# Reading the interface between a minibinder and a bacterial thioredoxin-like protein

The target was a bacterial thioredoxin-like fold domain-containing protein, possibly one domain of it: MNDYHSHSPLLVPPSTQDWMQGVLSARVVLVMYGDYQDPRSADAYKLIKGIKQKLSASFGEDYLCFVFRHFPQTHIHPHAQRATEVAEAAAAQGQFWLMHDTLFAHQQKLENGYLVEYANDLGLDIPQFLKDLSKHAHVDRINKDIEGGINSGVTTAPALFINSIRYTGCWRMTELMTAIGAANH

The starting design was a 64-residue minibinder: MSEEDRIILDKALANFADVLAEYREQKDKIGDPVHVDLLRAGLRLNRDLIRKIAGSKYDHILQF

Predicted structure:
């Protein structure tokens, strides 16, 4: 890995095509590339949820927008690609964030039987869900996320961009909050 | 049976039939065997729900 790539700007701007919590007009937009089978991605997401809750309480709901993009590390995580396709199949039925949360909460249970149970528990149309997976209906969108991440210098998940600038600091509340505050200007 | 159970049963029977058609189309193709396993999991889910509501009444059509 060449370290100068860790400072690349985000080359694919956040847009309304992204899965986001918040609005693009927010003071700070976070873009995270993540992997549902990656423990560090789950820890990063948990940290970001806590930060978003704190900032919303202090500055209102429109202060921070969180965008999640896929970066499944299929060479080391055998269930990551399928979990990613499951999230997108749920998204096609309006349930991206509920499935997203479920997948990160159950990283040790990403085998096919569990994935179908999650879809059922969320009330998805199961035949349509399985048809989407059979046809790889959402793989092109996933590949665009992966390609955009690679082009922006992402080599491992998690990767975070704060207002399109790569964050390379520690994944700790104080340090990340400081970086977010510095970006708001 | 309750109207809620009847609605759930009718949906599970329809879901099983739809997933079974896709499974039969896909199970012998050169392709993603993990995807075939997803279809099988969907069949088991609906079969178990049908059996919970209706016992063995539909077992003759629940084979895969």
């Amino acid at each position: 890995m060449n370290d100068y790539h860790s400072h690349s700007p985000l080359l694919v701007p956040p847009s309304t095509q992204d899965w986001m919590q918040g609005v693009l007009s927010a003071r700070v937009v976070l873009v995270m590339y993540g992997d549902y089978q990656d423990p560090r991605s789950a820890d990063a997401y948990k940290l970001i949820k806590g930060i978003k809750q704190k900032l919303s309480a202090s500055f209102g709901e429109d202060y921070l927008c969180f965008v999640f993009r896929h970066f499944p590390q299929t060479h080391i995580h055998p269930h990551a690609q399928r979990a990613t396709e499951v999230a997108e199949a749920a998204a096609a039925q309006g349930q991206f964030w509920l499935m997203h949360d479920t997948l990160f909460a159950h990283q040790q249970k990403l085998e096919n039987g569990y994935l179908v149970e999650y879809a059922n528990d969320l009330g998805l149309d199961i035949p349509q869900f399985l048809k989407d997976l059979s046809k790889h209906a959402h793989v092109d969108r996933i590949n665009k996320d992966i390609e955009g991440g690679i082009n922006s210098g992402v080599t491992t998940a998690p990767a975070l961009f704060i207002n399109s600038i790569r964050y390379t600091g520690c994944w700790r509340m104080t340090e990340l909050m400081t970086a977010i505050g510095a970006a708001n200007h | 049976m309750s109207e809620e159970d009847r609605i759930i049963l009718d949906k599970a029977l329809a879901n099983f039939a739809d997933v079974l058609a896709e499974y039969r189309e896909q199970k012998d193709k050169i392709g993603d065997p993990v995807h075939v396993d997803l279809l099988r999991a969907g069949l088991r889910l609906n079969r178990d729900l049908i059996r919970k509501i209706a016992g063995s009444k539909y077992d003759h059509i629940l084979q895969f």

The site was mostly helical. Target residues Val116, Pro127, Leu130 and Leu133 offered a nonpolar surface, accompanied by polar groups such as Arg82, Asn112, Asn120 and Ser134. The binder's first helix met target Pro127 and Leu130, while its second helix supplied most of the other contacts. All target residues named here are numbered 82 or higher, and lower numbers belong to the binder.

The structures and outcomes are all computed predictions, untested by experiment. Each mutant was made from, and compared with, the best design up to that point, called the parent.

## The start of the second helix

The first swap was Val34→Asn. The valine had rested against target Arg82, with a backbone hydrogen bond to Asn112. Versus the parent, the mutant was predicted to be the stronger binder, and it became the new parent. Asn34 stayed against Arg82 and also hydrogen-bonded to it, although the backbone bond to Asn112 was lost, as was the contact between binder His35 and target Leu133. An amide probably suited these polar neighbours better than a hydrocarbon did.

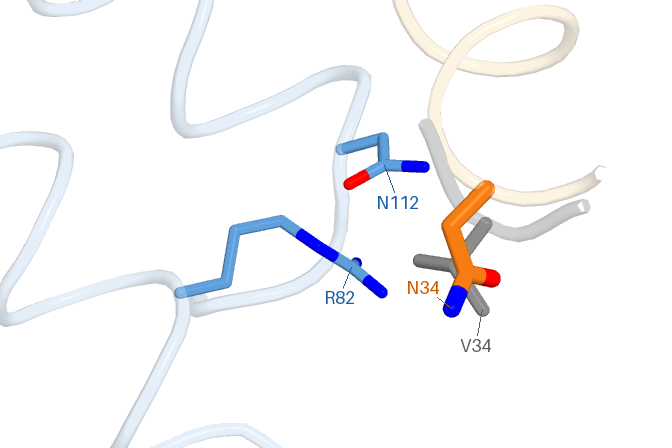
Val34→Asn beside target Arg82 and Asn112, with the old side chain in gray, the new one in orange and target residues in blue. Each close-up shows one of several predicted models, with close polar atoms joined by dashes; the discussion ignores those that don't recur across predictions.

Asp37→Leu replaced a residue that hydrogen-bonded to target Asn112. In silico, the swap lowered affinity sharply, and the parent was kept. The mutant could not be placed reliably on the target, so there were no new contacts to read. Leucine resembles aspartate in shape, but its side chain cannot accept a hydrogen bond, which suggested that the polar link mattered.

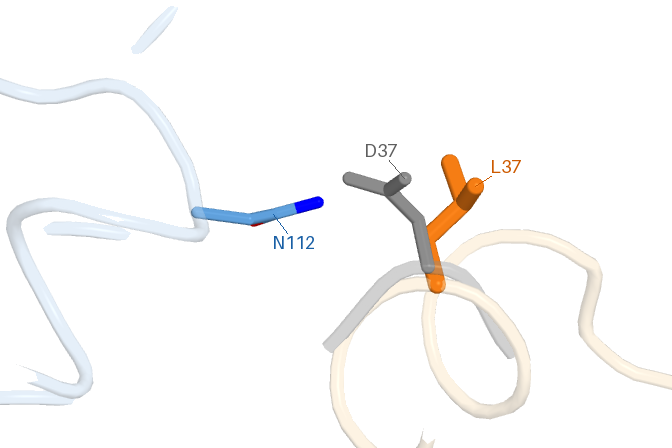
Asp37→Leu beside target Asn112.

Asp37→Gln + Leu38→Tyr changed the same aspartate along with a leucine that lay against target Arg82, Asn112 and Leu133. The predicted effect was to weaken binding greatly, and neither swap was retained. No dependable bound structure emerged. Glutamine may have been too long to reproduce the hydrogen bond, or tyrosine too bulky for the leucine's place, but the two effects could not be separated.

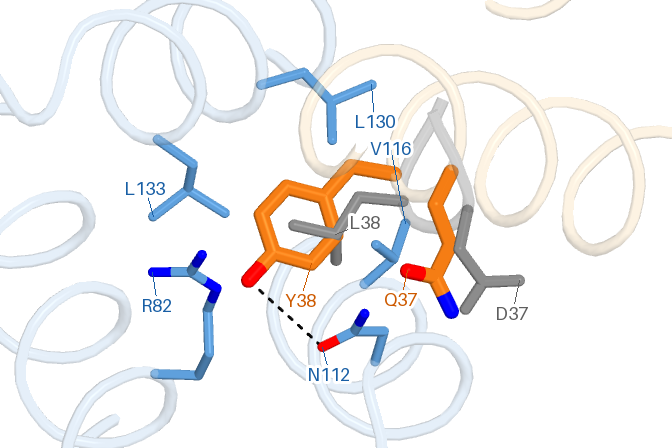
Asp37→Gln + Leu38→Tyr among target Arg82, Asn112, Val116, Leu130 and Leu133.

## The helix face over target Val116 and Leu130

Ala41→Val enlarged a side chain that sat against target Val116. Given this swap, the model expected much diminished binding, so alanine stayed. How the mutant would sit on the target was left uncertain. Two extra methyl groups probably crowded a close approach between the proteins, and valine, branched at its β-carbon, is also less comfortable in a helix.

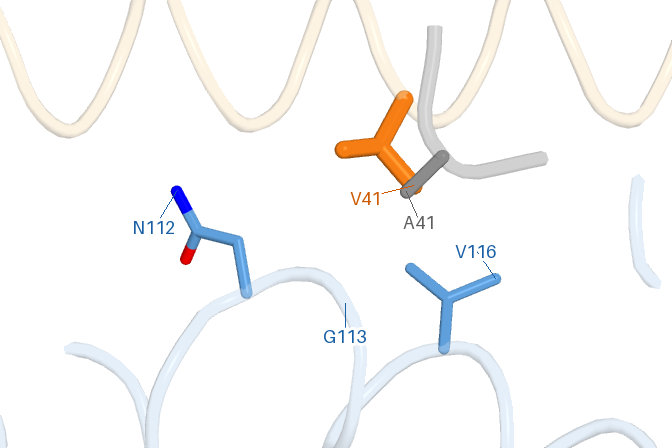
Ala41→Val facing target Asn112, Gly113 and Val116.

Asn46→Asp altered a residue that only grazed target Ile126. Compared with the parent, this mutant was modelled as the weaker binder and was set aside. Asp46 made no lasting contact with the target, while binder Asn34 gained a hydrogen bond to target Asn112. These contacts did not explain the loss, though a charge near a nonpolar surface may have been costly.

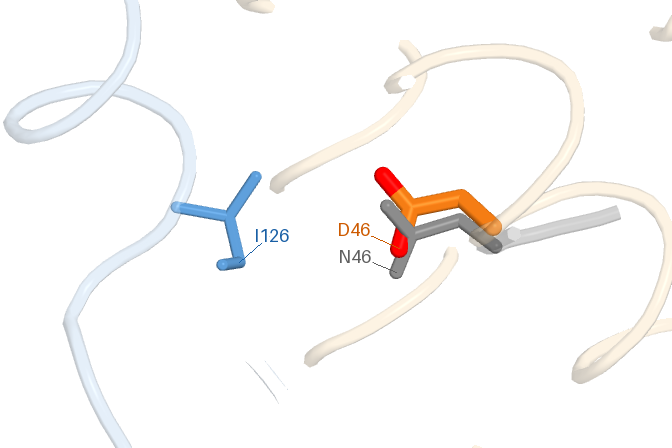
Asn46→Asp near target Ile126.

Ala41→Ser + Gly42→Arg changed the alanine on target Val116 and a glycine that lightly brushed Val116 and Leu130. In the calculation, the pair reduced affinity by a wide margin, leaving the parent in place. No binding arrangement could be trusted. A glycine facing the target can mark a spot with little room, so arginine may have held the surfaces apart, although this mutant alone could not divide the blame.

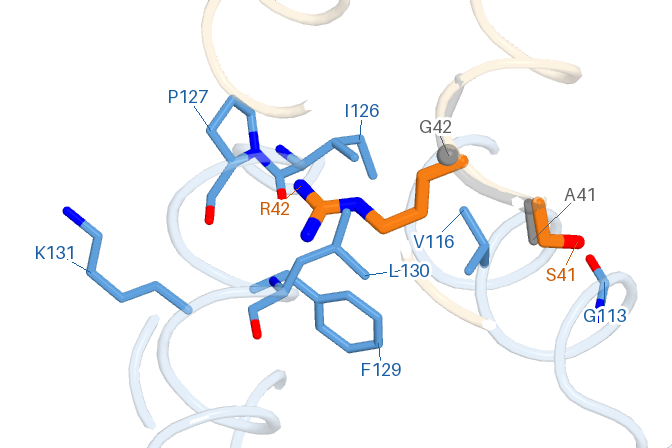
Ala41→Ser + Gly42→Arg laid onto the parent's pose, with target residues including Gly113, Val116, Ile126 and Leu130.

Leu38→Gly + Leu39→Ile exchanged two leucines, the first touching target Arg82, Asn112 and Leu133 and the second touching Leu130. Their modelled effect was a severe weakening of binding, and both leucines were kept. The complex had no well-defined geometry. Glycine removes a whole packing side chain and loosens a helix, which was a plausible cause, but isoleucine's different branching could have contributed.

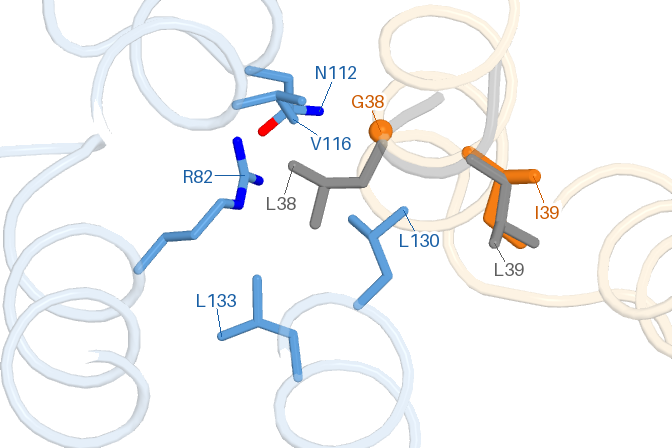
Leu38→Gly + Leu39→Ile superimposed on the parent's pose, with target Arg82, Asn112, Val116, Leu130 and Leu133.

Ala41→Thr returned to the alanine against target Val116. With threonine there, binding was expected to be greatly diminished, and the swap was dropped. Again the binder's position was unresolved. Threonine has roughly valine's shape but carries a hydroxyl, so their similar outcomes pointed to size or branching as the shared problem.

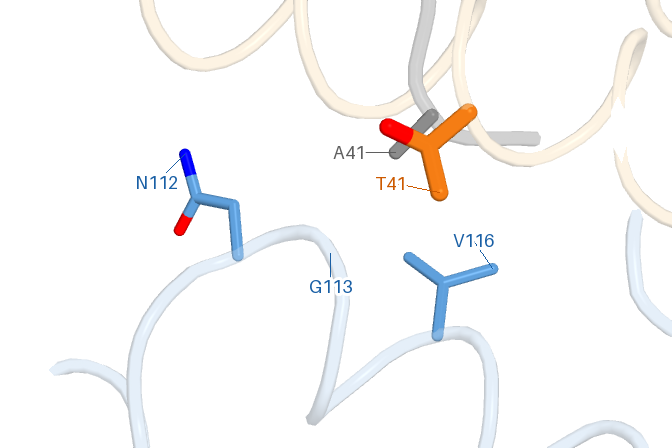
Ala41→Thr facing target Asn112, Gly113 and Val116.

Asp32→Leu + Leu45→His combined a swap in a binder loop, where aspartate just reached target His136, with one at a leucine resting on target Asn120. Relative to the parent, the mutant was predicted to be a far weaker binder and was not carried forward. It gave no reliable complex to inspect. Leucine may have unsettled the loop, or histidine may have packed poorly at position 45.

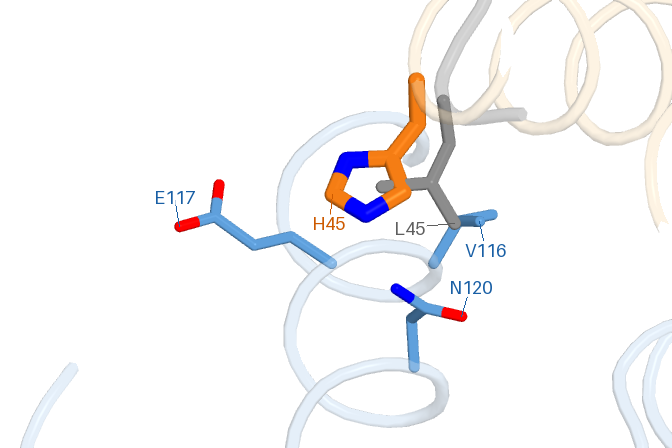
The Leu45→His swap beside target Val116, Glu117 and Asn120.

Ala41→Ser, this time alone, added a hydroxyl to the methyl group that met target Val116. In silico, it lowered affinity, and the parent stood. Ser41 made only glancing contact with target Asn112, Gly113 and Val116. The loss was milder than with valine or threonine, consistent with a tight spot that preferred a small, nonpolar helix former. It was also milder than with Ala41→Ser + Gly42→Arg, implying that the arginine had added harm of its own.

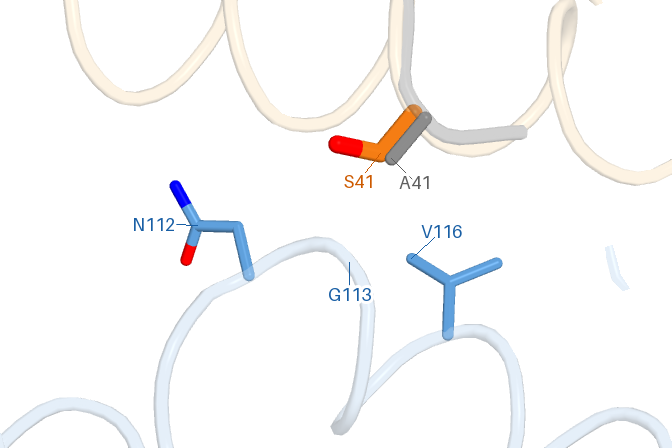
Ala41→Ser facing target Asn112, Gly113 and Val116.

Leu39→Pro + Leu45→Glu replaced the leucines that contacted target Leu130 and Asn120, respectively. The computed effect was to weaken binding drastically, so the pair was discarded. No convincing docked structure was obtained. Proline lacks the backbone NH that a helix needs, and glutamate may have been repelled by nearby target Glu117, so either swap could have been responsible.

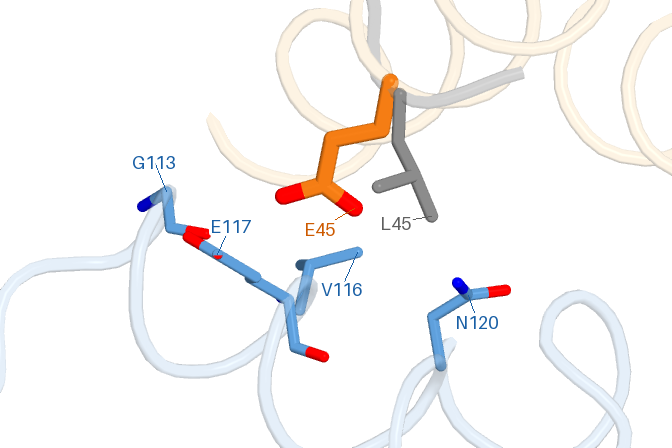
The Leu45→Glu swap laid onto the parent's pose, with target Gly113, Val116, Glu117 and Asn120.

## The first helix and target Ser134

Glu22→Tyr was made on a parent that still differed from the start only by Val34→Asn. The glutamate had made marginal contact with target Ser134. Given this swap, the model expected greatly improved binding, and the mutant became the parent.

Tyr22 lay against target Lys131 and hydrogen-bonded to Ser134. Elsewhere, binder Asp18 gained a salt bridge with Lys131, and binder Asn34 and His35 gained hydrogen bonds to target Asn112 and His136, respectively. An aromatic ring can pack along the hydrocarbon stem of a lysine, and here it may have steadied Lys131 for pairing with Asp18. The more distant gains suggested a small adjustment in how the whole binder sat.

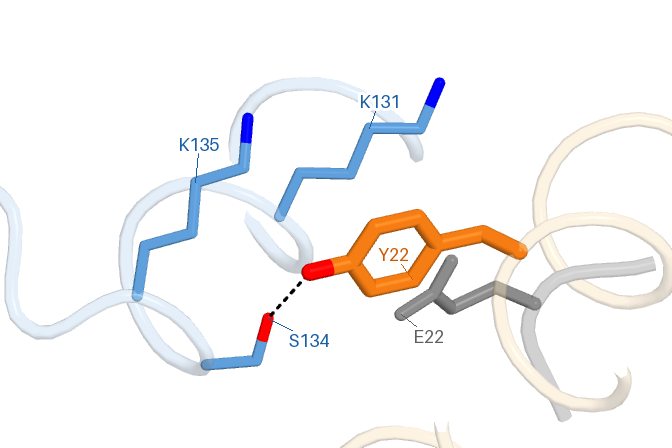
Glu22→Tyr beside target Lys131, Ser134 and Lys135.

## The second helix, from target Asn120 to Arg82

Leu45→Phe changed a residue that, in this parent, touched target Val116, Glu117 and Asn120. Versus the parent, the mutant was predicted to be about an equally good binder, and leucine was retained. Phe45 touched the same residues. The position seemed to have room for a larger hydrophobic group without rewarding it.

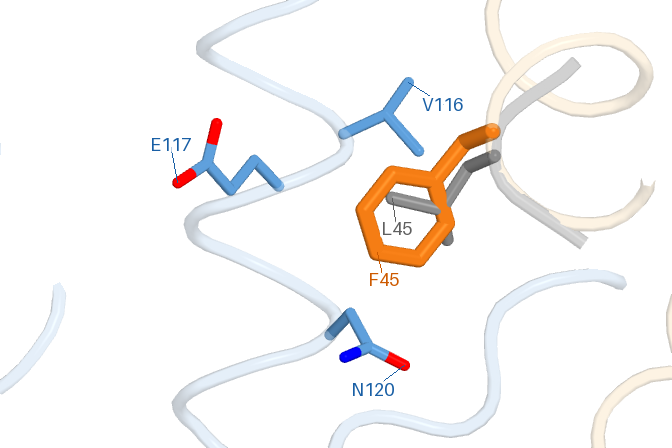
Leu45→Phe against target Val116, Glu117 and Asn120.

Tyr22→Asp + Leu38→Met replaced the tyrosine engaging target Lys131 and Ser134 and the leucine against Arg82, Asn112 and Leu133. In silico, affinity fell steeply, and the parent was unchanged. Asp22 scarcely reached Lys131 and made no hydrogen bond to Ser134. Met38 kept Arg82 and Asn112 but traded Leu133 for Val116 and Leu130. Binder Ala41 shifted from target Asn112 to Val116, and binder Leu45 lost target Glu117. Losing the tyrosine was a likely cause, given its earlier benefit, but methionine's share remained unknown.

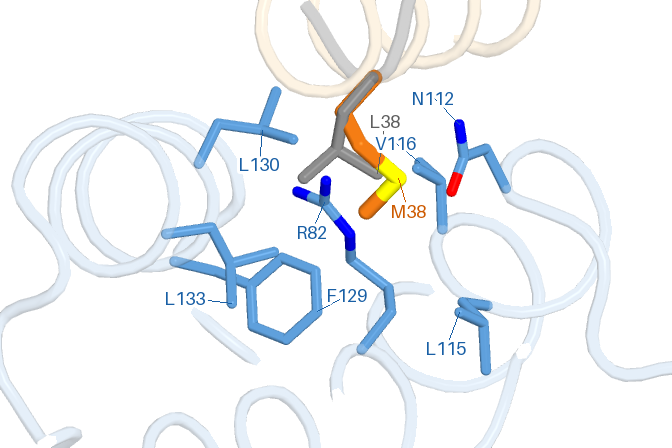
The Leu38→Met swap among target residues including Arg82, Asn112, Val116, Leu130 and Leu133.

His35→Asp + Val36→Lys altered a histidine that touched target Ser134 and His136, hydrogen-bonding to the latter, and a valine with no persistent target contact. The predicted effect was to strengthen binding greatly, and both swaps were carried forward.

Asp35 formed a salt bridge with target Arg82 while preserving the packing and hydrogen bond with His136. Binder Asn34 added a backbone hydrogen bond to Arg82, and Lys36 found no steady partner on the target. The new charge pair was the most evident explanation, and aspartate also tends to stabilize the start of a helix. Neither swap was tried alone, however, so the credit belonged to the pair.

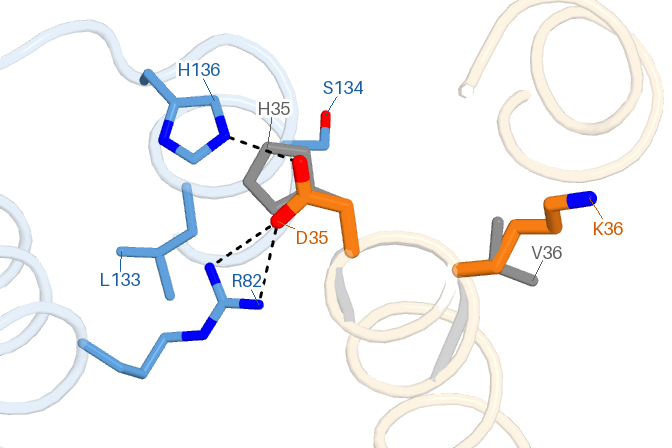
His35→Asp + Val36→Lys with target Arg82, Leu133, Ser134 and His136.

## The whole interface

The best design overall carried Glu22→Tyr + Val34→Asn + His35→Asp + Val36→Lys: MSEEDRIILDKALANFADVLAYYREQKDKIGDPNDKDLLRAGLRLNRDLIRKIAGSKYDHILQF

It was predicted to bind far better than the starting design, and its interface was modelled with confidence.

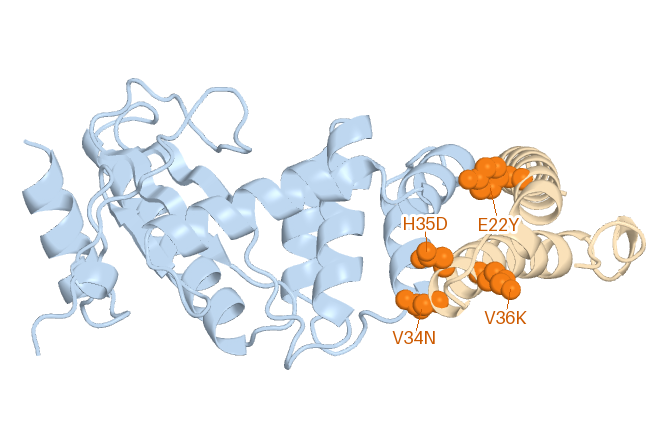
The final complex, with the target in pale blue, the binder in pale orange and the side chains that differ from the start as orange spheres.

The predictions favored a hydrophobic centre flanked by matched polar groups. Binder Val19, Leu38 and Leu39 covered target Leu130, with Leu38 also reaching Leu133, while binder Asn15, Asp18 and Val19 met target Pro127. Position 45 accepted leucine or phenylalanine. Along the same face of the second helix, the predictions preferred small residues, alanine at 41 and glycine at 42.

On one flank, they favored tyrosine at 22 against target Lys131, Ser134 and Lys135, with Asp18 pairing with Lys131. On the other, they favored short polar or acidic side chains: Asn34 and Asp37 hydrogen-bonding to target Asn112, and Asp35, introduced together with Lys36, engaging target Arg82 and His136.

The swaps to avoid, by these predictions, were valine, threonine or serine at 41, leucine at 37 and aspartate at 46. With less certainty, because they came in pairs, the predictions also argued against arginine at 42, aspartate at 22, replacing the leucines at 38 and 39, and histidine or glutamate at 45.